Notes on a Minibinder for a Response Regulator Transcription Factor

The surface our binder covers is a largely hydrophobic patch of helices and loops, with charged residues around its edge. It belongs to a response regulator transcription factor from Xanthomonadales, and the binder is a 71-residue protein of three helices. All structures and outcomes here were computed; nobody measured binding.

Target sequence: MDIVTVLLASPDRTFRLGLRDGLAGVRRFQVISETGTLRQVQVLAAGWNPALIVLDAVWLQAAPDLLSRLSTLRPDSRVMLCADTLSAPEVLAAVEQGVRGCIAKAAPAGTWRRALLAVHEGEVWIPRWLLVEALSDLLQLMPSGWLPTAAQLERLTERQREIVRWVAQGLSNKEIGRRLGISPTTVKTHLHNIFERVGVSGRQRLLVQTGQQQSVA
Starting binder, the first parent sequence: MSFIEYMLEIIEIFKNIKDEEEKEEFAKENFGDIKKFVDLLEEYVENNDNESMKRFYKIFKSLVDESESYD

Backbone model:
Amino acid sequence: MDIVTVLLASPDRTFRLGLRDGLAGVRRFQVISETGTLRQVQVLAAGWNPALIVLDAVWLQAAPDLLSRLSTLRPDSRVMLCADTLSAPEVLAAVEQGVRGCIAKAAPAGTWRRALLAVHEGEVWIPRWLLVEALSDLLQLMPSGWLPTAAQLERLTERQREIVRWVAQGLSNKEIGRRLGISPTTVKTHLHNIFERVGVSGRQRLLVQTGQQQSVA
Amino acid sequence: MSFIEYMLEIIEIFKNIKDEEEKEEFAKENFGDIKKFVDLLEEYVENNDNESMKRFYKIFKSLVDESESYD
């Protein structure tokens, strides 16, 4: 197997030392260069021609062109972003500019090794929670009335909201009935009442259009 | 409860989680349903004139589809 060469670029010295230590026992990876300064990132990428560039996302606010410059300078290098915190808009913007992975600095060494290998092999490494945040952002862009709003869901009684949460957690009507001390048939009646209370919205049209009348009971 | 209503509740529960590790575990547990929901949204997004939404969805869908490879 060929050695995967890494440029490690972050102002966070503790992080750089921790990652080098986490990779030291692994023959597959070699940190061939590192820098704590933004100015040196492009110089070192050009000089060392690394397979992977681990780039601290903190620098992207100060240098919004950095990703495009690296892509032009070293099109064969793949970029991973690391950060203390990541946001969905930042990650989506970075991927649009060619980034193939995003990972928390605090991730365990095993997670780092798997992420680096995946990105080197051409795969994408993005935390699932960031994808769910992106989905939430997308839903906010949708016109009101197509999907029920949180306010429409809030009109449910406290008992009805409890039942909705258990259904969302995957509990069957039998399991819900056991928790409430009622029959599964009574649970089905509660679910029908919940549907009617919110069923004047567009989501009933969506259900009919999709043909999904599988039993909720 | 419709699948749409179920997914809206899932997203609402997610938004109230503050700890990133808990968010990641919740996202992992529900990711199969999330992918189905994302597929459902495609027709709506494609029939919309909002180019920012279309670009957002295209990038997002690609990431969701590719994320299976490291599970």

In the starting model, binder helix 1 set Ile4 and Leu8 against the target's Leu147, and Ile11 against Leu135 and Leu139. Helix 2 laid Phe31 on Arg128 and Leu131, and Leu41 on Leu139, Met142 and Trp146. Helix 3 pressed Phe56 and Phe60 onto Ala134 and its neighbors. At the edge, binder Glu66 formed a salt bridge with target Arg100.

Round one tested E20S + F31L + D71L. Scored against the target, this variant showed a large predicted loss in affinity, so the parent sequence stayed as it was. In helix 2 of the parent, Glu20 lay against target Trp129, and Phe31 covered Arg128 and Leu131. Asp71, at the binder's C-terminal end, formed a salt bridge with Arg128. The variant could not be placed reliably, so its new contacts are unknown. Losing the negative partner of Arg128 may have contributed, but the three mutations were not separated.

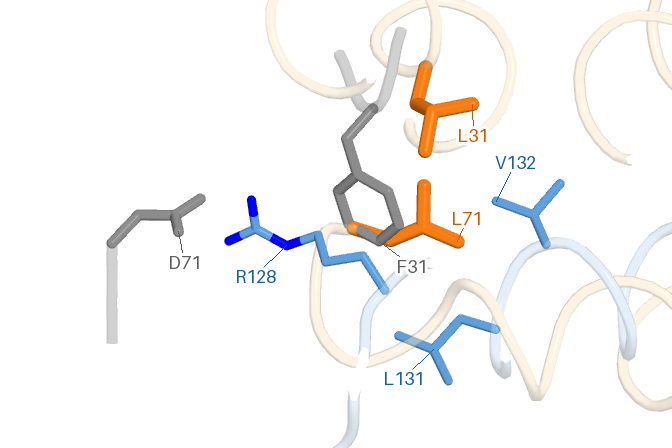
Close-up of F31L and D71L, with the old side chains in gray, the new ones in orange and target residues Arg128, Leu131 and Val132 in blue; the variant is laid onto the earlier design's pose. Throughout, dashed lines are the polar contacts of just the one model drawn; the discussion ignores those that don't recur across predictions.

Round two tested I11V + Y44L + Y70L. What was modelled here appeared to leave binding to the target unaffected, and the parent sequence was kept. In helix 1, Val11 still met Ser136 and Leu139 but lost Leu135. In helix 2, Leu44 kept Trp146 and added Phe195. In helix 3, Tyr70 had touched Val124 and Trp125, and its side chain had hydrogen-bonded to the backbone of Ile126; Leu70 touched only Glu123. The pose shifted, and binder Glu46 gained a salt bridge with Lys188. Gains and losses may have roughly cancelled.

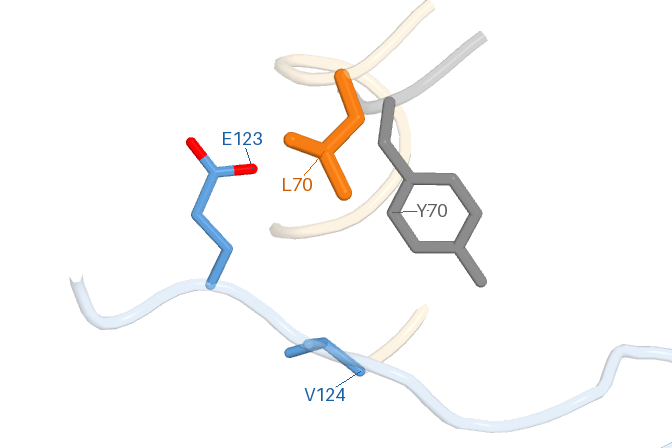
Close-up of Y70L beside target residues Glu123 and Val124, with the old binder laid onto the new pose.

Round three tested E24L + F56L + S69E. The modelled complex was seemingly a much weaker binder, and the parent sequence did not change. In helix 2, the Glu24 side chain had hydrogen-bonded to the backbone of target Arg128 and Trp129. In helix 3, Phe56 had covered Leu92, Ala134, Asp137 and Leu138, while Ser69 had hydrogen-bonded to Glu123. No dependable pose was predicted for the variant. Leucine cannot replace the hydrogen bonds of Glu24, which may be part of the reason, though no single mutation can be blamed.

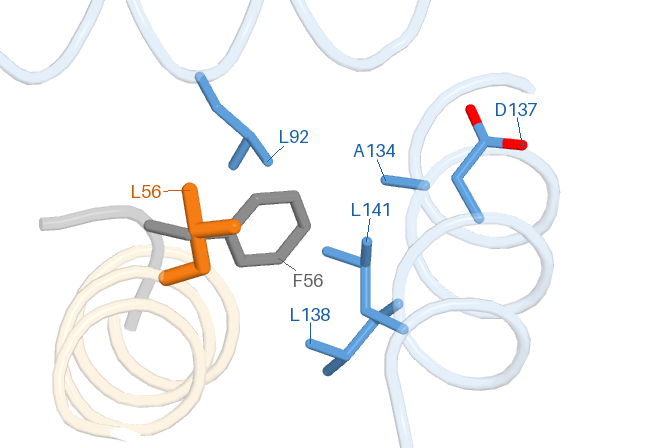
Close-up of F56L, with target residues Leu92, Ala134, Asp137, Leu138 and Leu141.

Round four tested F3I + I34L. It seems that this pair, placed in the parent sequence, was unfavorable to predicted binding, so it was not carried forward. Residue 3, in helix 1, had no steady target contact before or after. In helix 2, Leu34 kept Val132 and added Leu135. The pose moved, however: binder Ile4 lost Leu147, Ile11 lost Leu139 and Phe56 lost Asp137. That lost hydrophobic contact may have outweighed the small gain at Leu34.

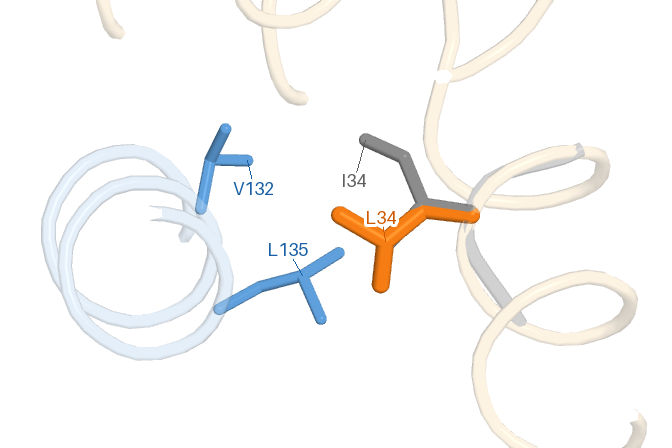
Close-up of I34L beside target residues Val132 and Leu135, with the old binder laid onto the new pose.

Round five tested Y6L + L41E + S69H. Predicted affinity was greatly diminished versus the parent sequence, which remained in place. Tyr6, in helix 1, had made only light contact with Gln169. Leu41, in helix 2, had sat against Leu139, Met142 and Trp146, and Ser69, in helix 3, had hydrogen-bonded to Glu123. The variant's position was too uncertain to read. A negative charge probably suits the nonpolar surroundings of residue 41 badly, though the other two mutations may also have mattered.

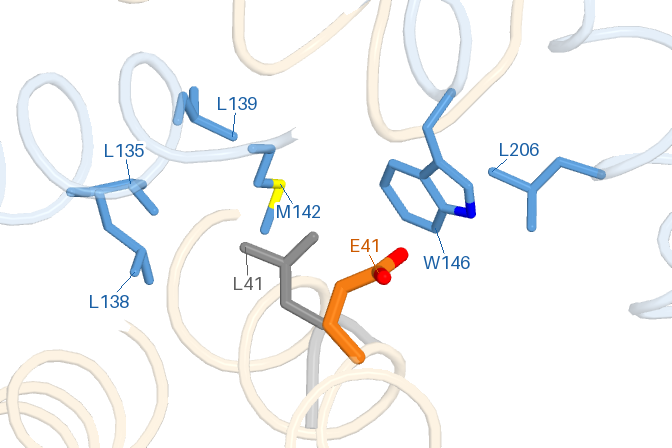
Close-up of L41E, laid onto the earlier design's pose, with target residues Leu135, Leu138, Leu139, Met142, Trp146 and Leu206.

Round six tested I10M + I59K. Scored against the target, the variant showed no predicted change in affinity, and the parent sequence stood. Residue 10, in helix 1, had no steady target contact with either side chain. In helix 3, Ile59 had rested on Glu96; Lys59 did too, and added a salt bridge. The pose shifted, costing the contacts of Ile11 with Leu139 and Tyr70 with Val124. These losses may have offset the new charge pair.

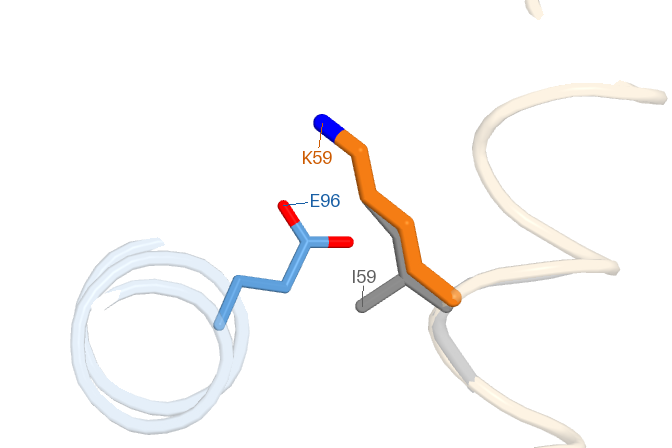
Close-up of I59K beside target residue Glu96, with the old binder laid onto the new pose.

Round seven tested L8A + F56Y + F60D. What was modelled appeared to impair binding severely, so the parent sequence was retained. Leu8, in helix 1, had touched Leu147 and Pro148. In helix 3, Phe56 had covered Leu92, Ala134, Asp137 and Leu138, and Phe60 had covered Leu131, Ala134 and Leu135. No trustworthy pose emerged for the variant. Putting a charged aspartate among the nonpolar neighbors of residue 60 is a likely contributor, but the test did not isolate it.

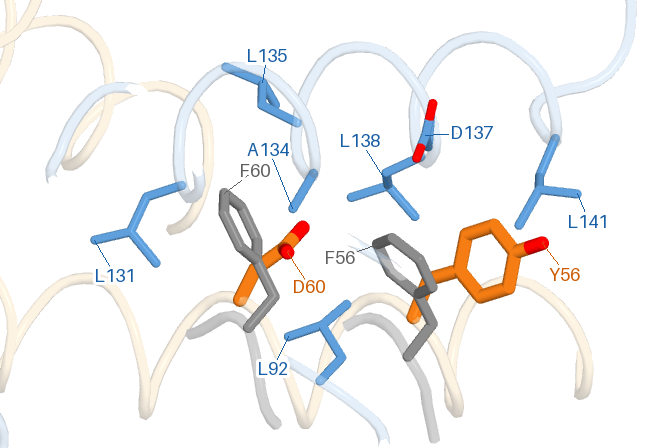
Close-up of F56Y and F60D, laid onto the earlier design's pose, with target residues Leu92, Leu131, Ala134, Leu135, Asp137, Leu138 and Leu141.

Round eight tested A27I + F56K. The modelled variant was seemingly a weaker binder, and the parent sequence was unchanged. In helix 2, Ile27 kept Arg128 and Trp129 and added Val132. In helix 3, Lys56 made only slight contact with Leu138 and Leu141, where Phe56 had covered four residues. Glu24 also lost its contacts with Pro127 and Arg128, including the hydrogen bond to the Arg128 backbone. Lysine's charge may fit this mostly nonpolar site poorly.

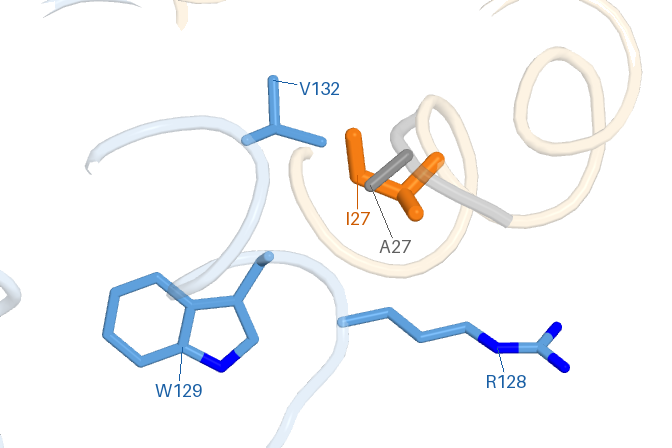
Close-up of A27I beside target residues Arg128, Trp129 and Val132, with the old binder laid onto the new pose.

Round nine tested E24Q + N47F + F56Y. It seems that this combination was favorable to predicted binding, and it became the new parent sequence. In helix 2, Gln24 kept its hydrogen bond to the Trp129 backbone but lost its contacts with Pro127 and Arg128. Residue 47, near the end of the same helix, had been idle; Phe47 now met Phe195 and Glu196. In helix 3, Tyr56 kept Leu92, Ala134 and Leu138 and hydrogen-bonded to the Ala134 backbone. Ser2, Phe3 and Leu40 also gained contacts. The added aromatic surface at residue 47 may have helped, but the credit cannot be divided.

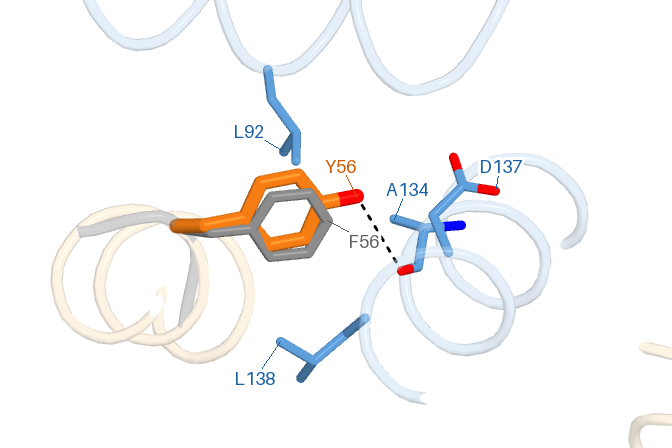
Close-up of F56Y beside target residues Leu92, Ala134, Asp137 and Leu138, with the old binder laid onto the new pose.

Round ten tested S67L + Y70Q. Predicted affinity improved over the parent sequence, so both mutations were carried forward. Both sit near the end of helix 3. Ser67 had touched Arg128 and Leu131 only lightly; Leu67 held them firmly and reached Val124. Gln70 kept Tyr70's contact with Glu123, and added Val124 and a hydrogen bond to its backbone. Elsewhere, Tyr56 lost its hydrogen bond to the Ala134 backbone. Leucine's larger nonpolar side chain may explain part of the gain, but the pair was not split.

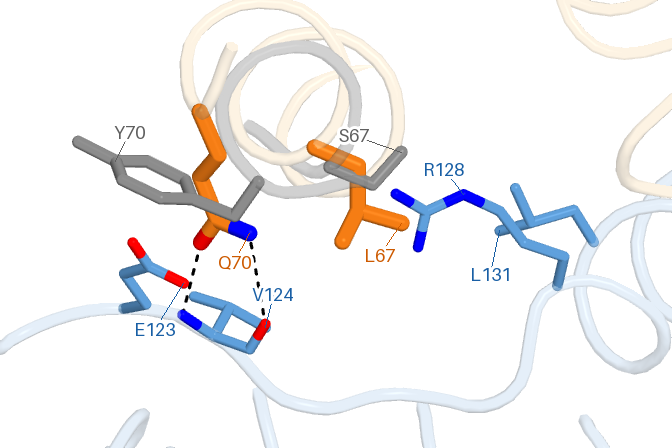
Close-up of S67L and Y70Q beside target residues Glu123, Val124, Arg128 and Leu131, with the old binder laid onto the new pose.

Round eleven tested F14Y + F37L + Q70R. Scored against the target, the variant showed a predicted loss in affinity, and the parent sequence was kept. In helix 1, Tyr14 held Trp129 and Val132 and added hydrogen bonds to the Trp129 backbone and to Glu133. In helix 2, Leu37 kept Leu135 but lost Leu139 and Trp146. In helix 3, Arg70 exchanged its Val124 contacts for a hydrogen bond to the Gly122 backbone, and came close to target Arg100. Repulsion between those like charges may have contributed.

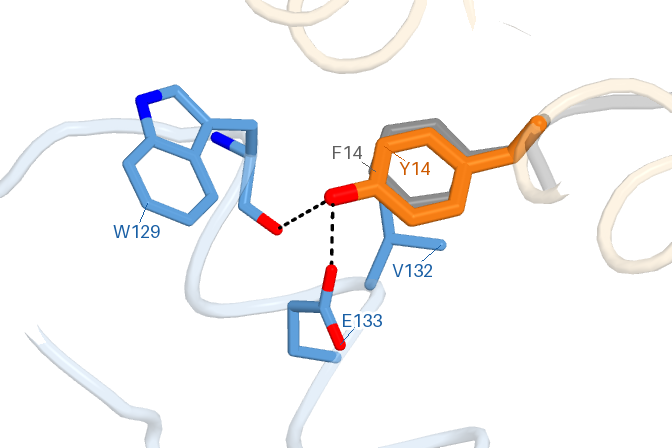
Close-up of F14Y, with target residues Trp129, Val132 and Glu133.

Round twelve tested L8M + Q24D + Y57H. What was modelled appeared to leave binding unaffected, so the parent sequence stayed. In helix 1, Leu8 had lightly touched Leu139 and Leu147; Met8 met Trp146 instead. In helix 2, Asp24 preserved the side-chain hydrogen bonds to the backbone of Arg128 and Trp129, but lost its packing against Pro127 and Arg128. In helix 3, His57 kept Leu138. The surviving hydrogen bonds may help explain the tolerance.

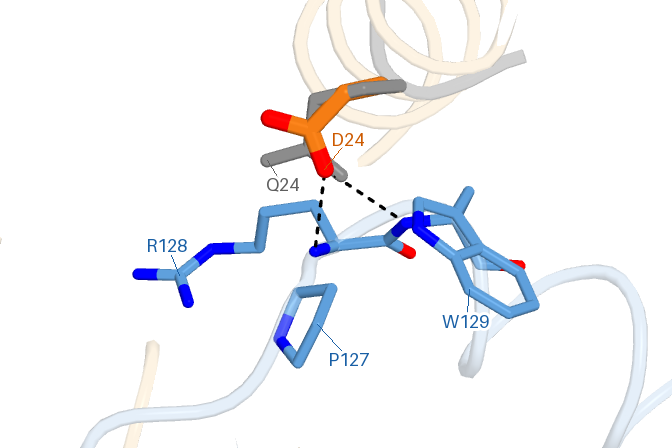
Close-up of Q24D, with target residues Pro127, Arg128 and Trp129.

Round thirteen tested K15Q + K23Y + L40I. The modelled variant was seemingly a far weaker binder, and the parent sequence was retained. Lys15, in helix 1, had made light contact with Ser136 and Gln140. In helix 2, Lys23 had lain against Trp129 and Leu40 against Val167. The variant gave no reliable pose, and the parent's contacts do not explain so large a drop.

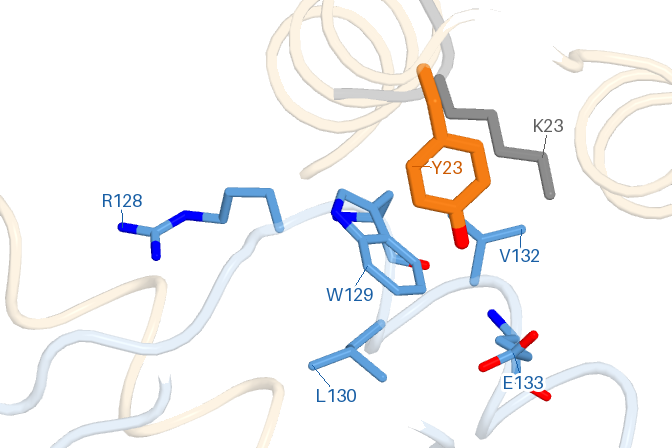
Close-up of K23Y, laid onto the earlier design's pose, with target residues Arg128, Trp129, Leu130, Val132 and Glu133.

Round fourteen tested N48L + I59A. It seems that this pair was inconsequential for predicted binding, and the parent sequence remained. In the loop after helix 2, Leu48 kept Asn48's contact with Pro143 and added Val200. In helix 3, Ala59 kept Glu96 but lost Leu92, as expected for a smaller side chain. Nearby, Leu63 gained Leu92 and Leu67 gained Ile126, which may have compensated.

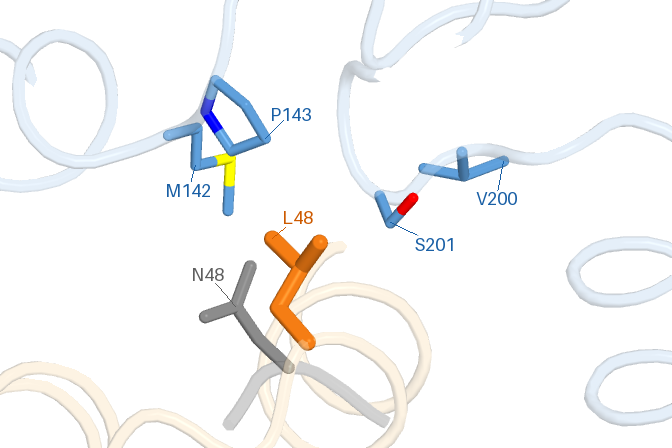
Close-up of N48L, with target residues Met142, Pro143, Val200 and Ser201.

Round fifteen tested D49T + I59N. Predicted affinity was retained from the parent sequence, which was not replaced. Residue 49, in the loop, had no steady target contact in either form. In helix 3, Asn59 lost Leu92 but kept Glu96 and added a hydrogen bond to it. Leu67 exchanged Val124 for Ile126, and Met53 lost Met142. The polar gain may have balanced the lost nonpolar contact.

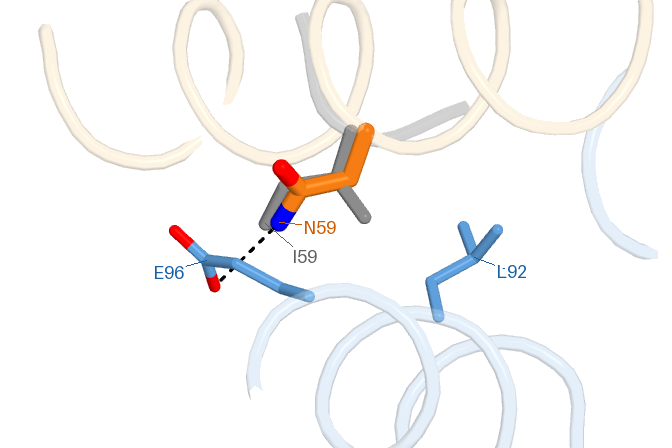
Close-up of I59N, with target residues Leu92 and Glu96.

The best design overall was therefore the parent sequence set in round ten, carrying E24Q + N47F + F56Y + S67L + Y70Q. Its predicted improvement over the starting binder was large, and its interface was modelled with confidence.

Final binder: MSFIEYMLEIIEIFKNIKDEEEKQEFAKENFGDIKKFVDLLEEYVEFNDNESMKRYYKIFKSLVDELESQD

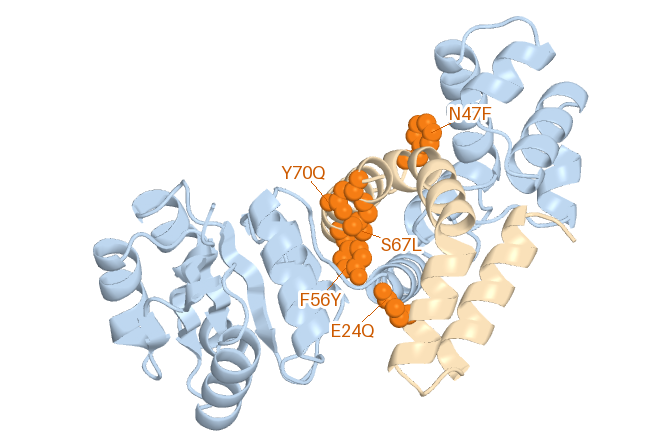
The whole final complex, with the target in pale blue, the binder in pale orange and the side chains that differ from the start as orange spheres.

What does this target want from a binder? The predictions favor a broad nonpolar core: Phe37 and Leu41 in helix 2, and Tyr56 and Phe60 in helix 3, set against target residues such as Leu92, Leu131, Ala134, Leu135, Leu138, Leu139, Met142 and Trp146. Charged side chains at binder positions 41, 56 and 60 appeared only in variants that lost predicted affinity, so they are best avoided there, although each was tested alongside other mutations. Tyrosine at 56 appeared in both a strong loss and a gain, so its effect depends on its companions or is masked by them.

Position 24 favors a polar side chain that can hydrogen-bond to the backbone around Arg128 and Trp129. Glutamate, glutamine and aspartate all served in well-modelled complexes, while leucine appeared only in a large loss. Nonpolar side chains at 47 and 67 came in with predicted gains, as did glutamine at 70. Arginine at 70, near target Arg100, is a doubtful choice, whereas Glu66 offers that arginine a matching charge. Position 59 looks permissive: lysine, alanine and asparagine each left the prediction unchanged. Because every round combined mutations, these remain working preferences, best checked one mutation at a time.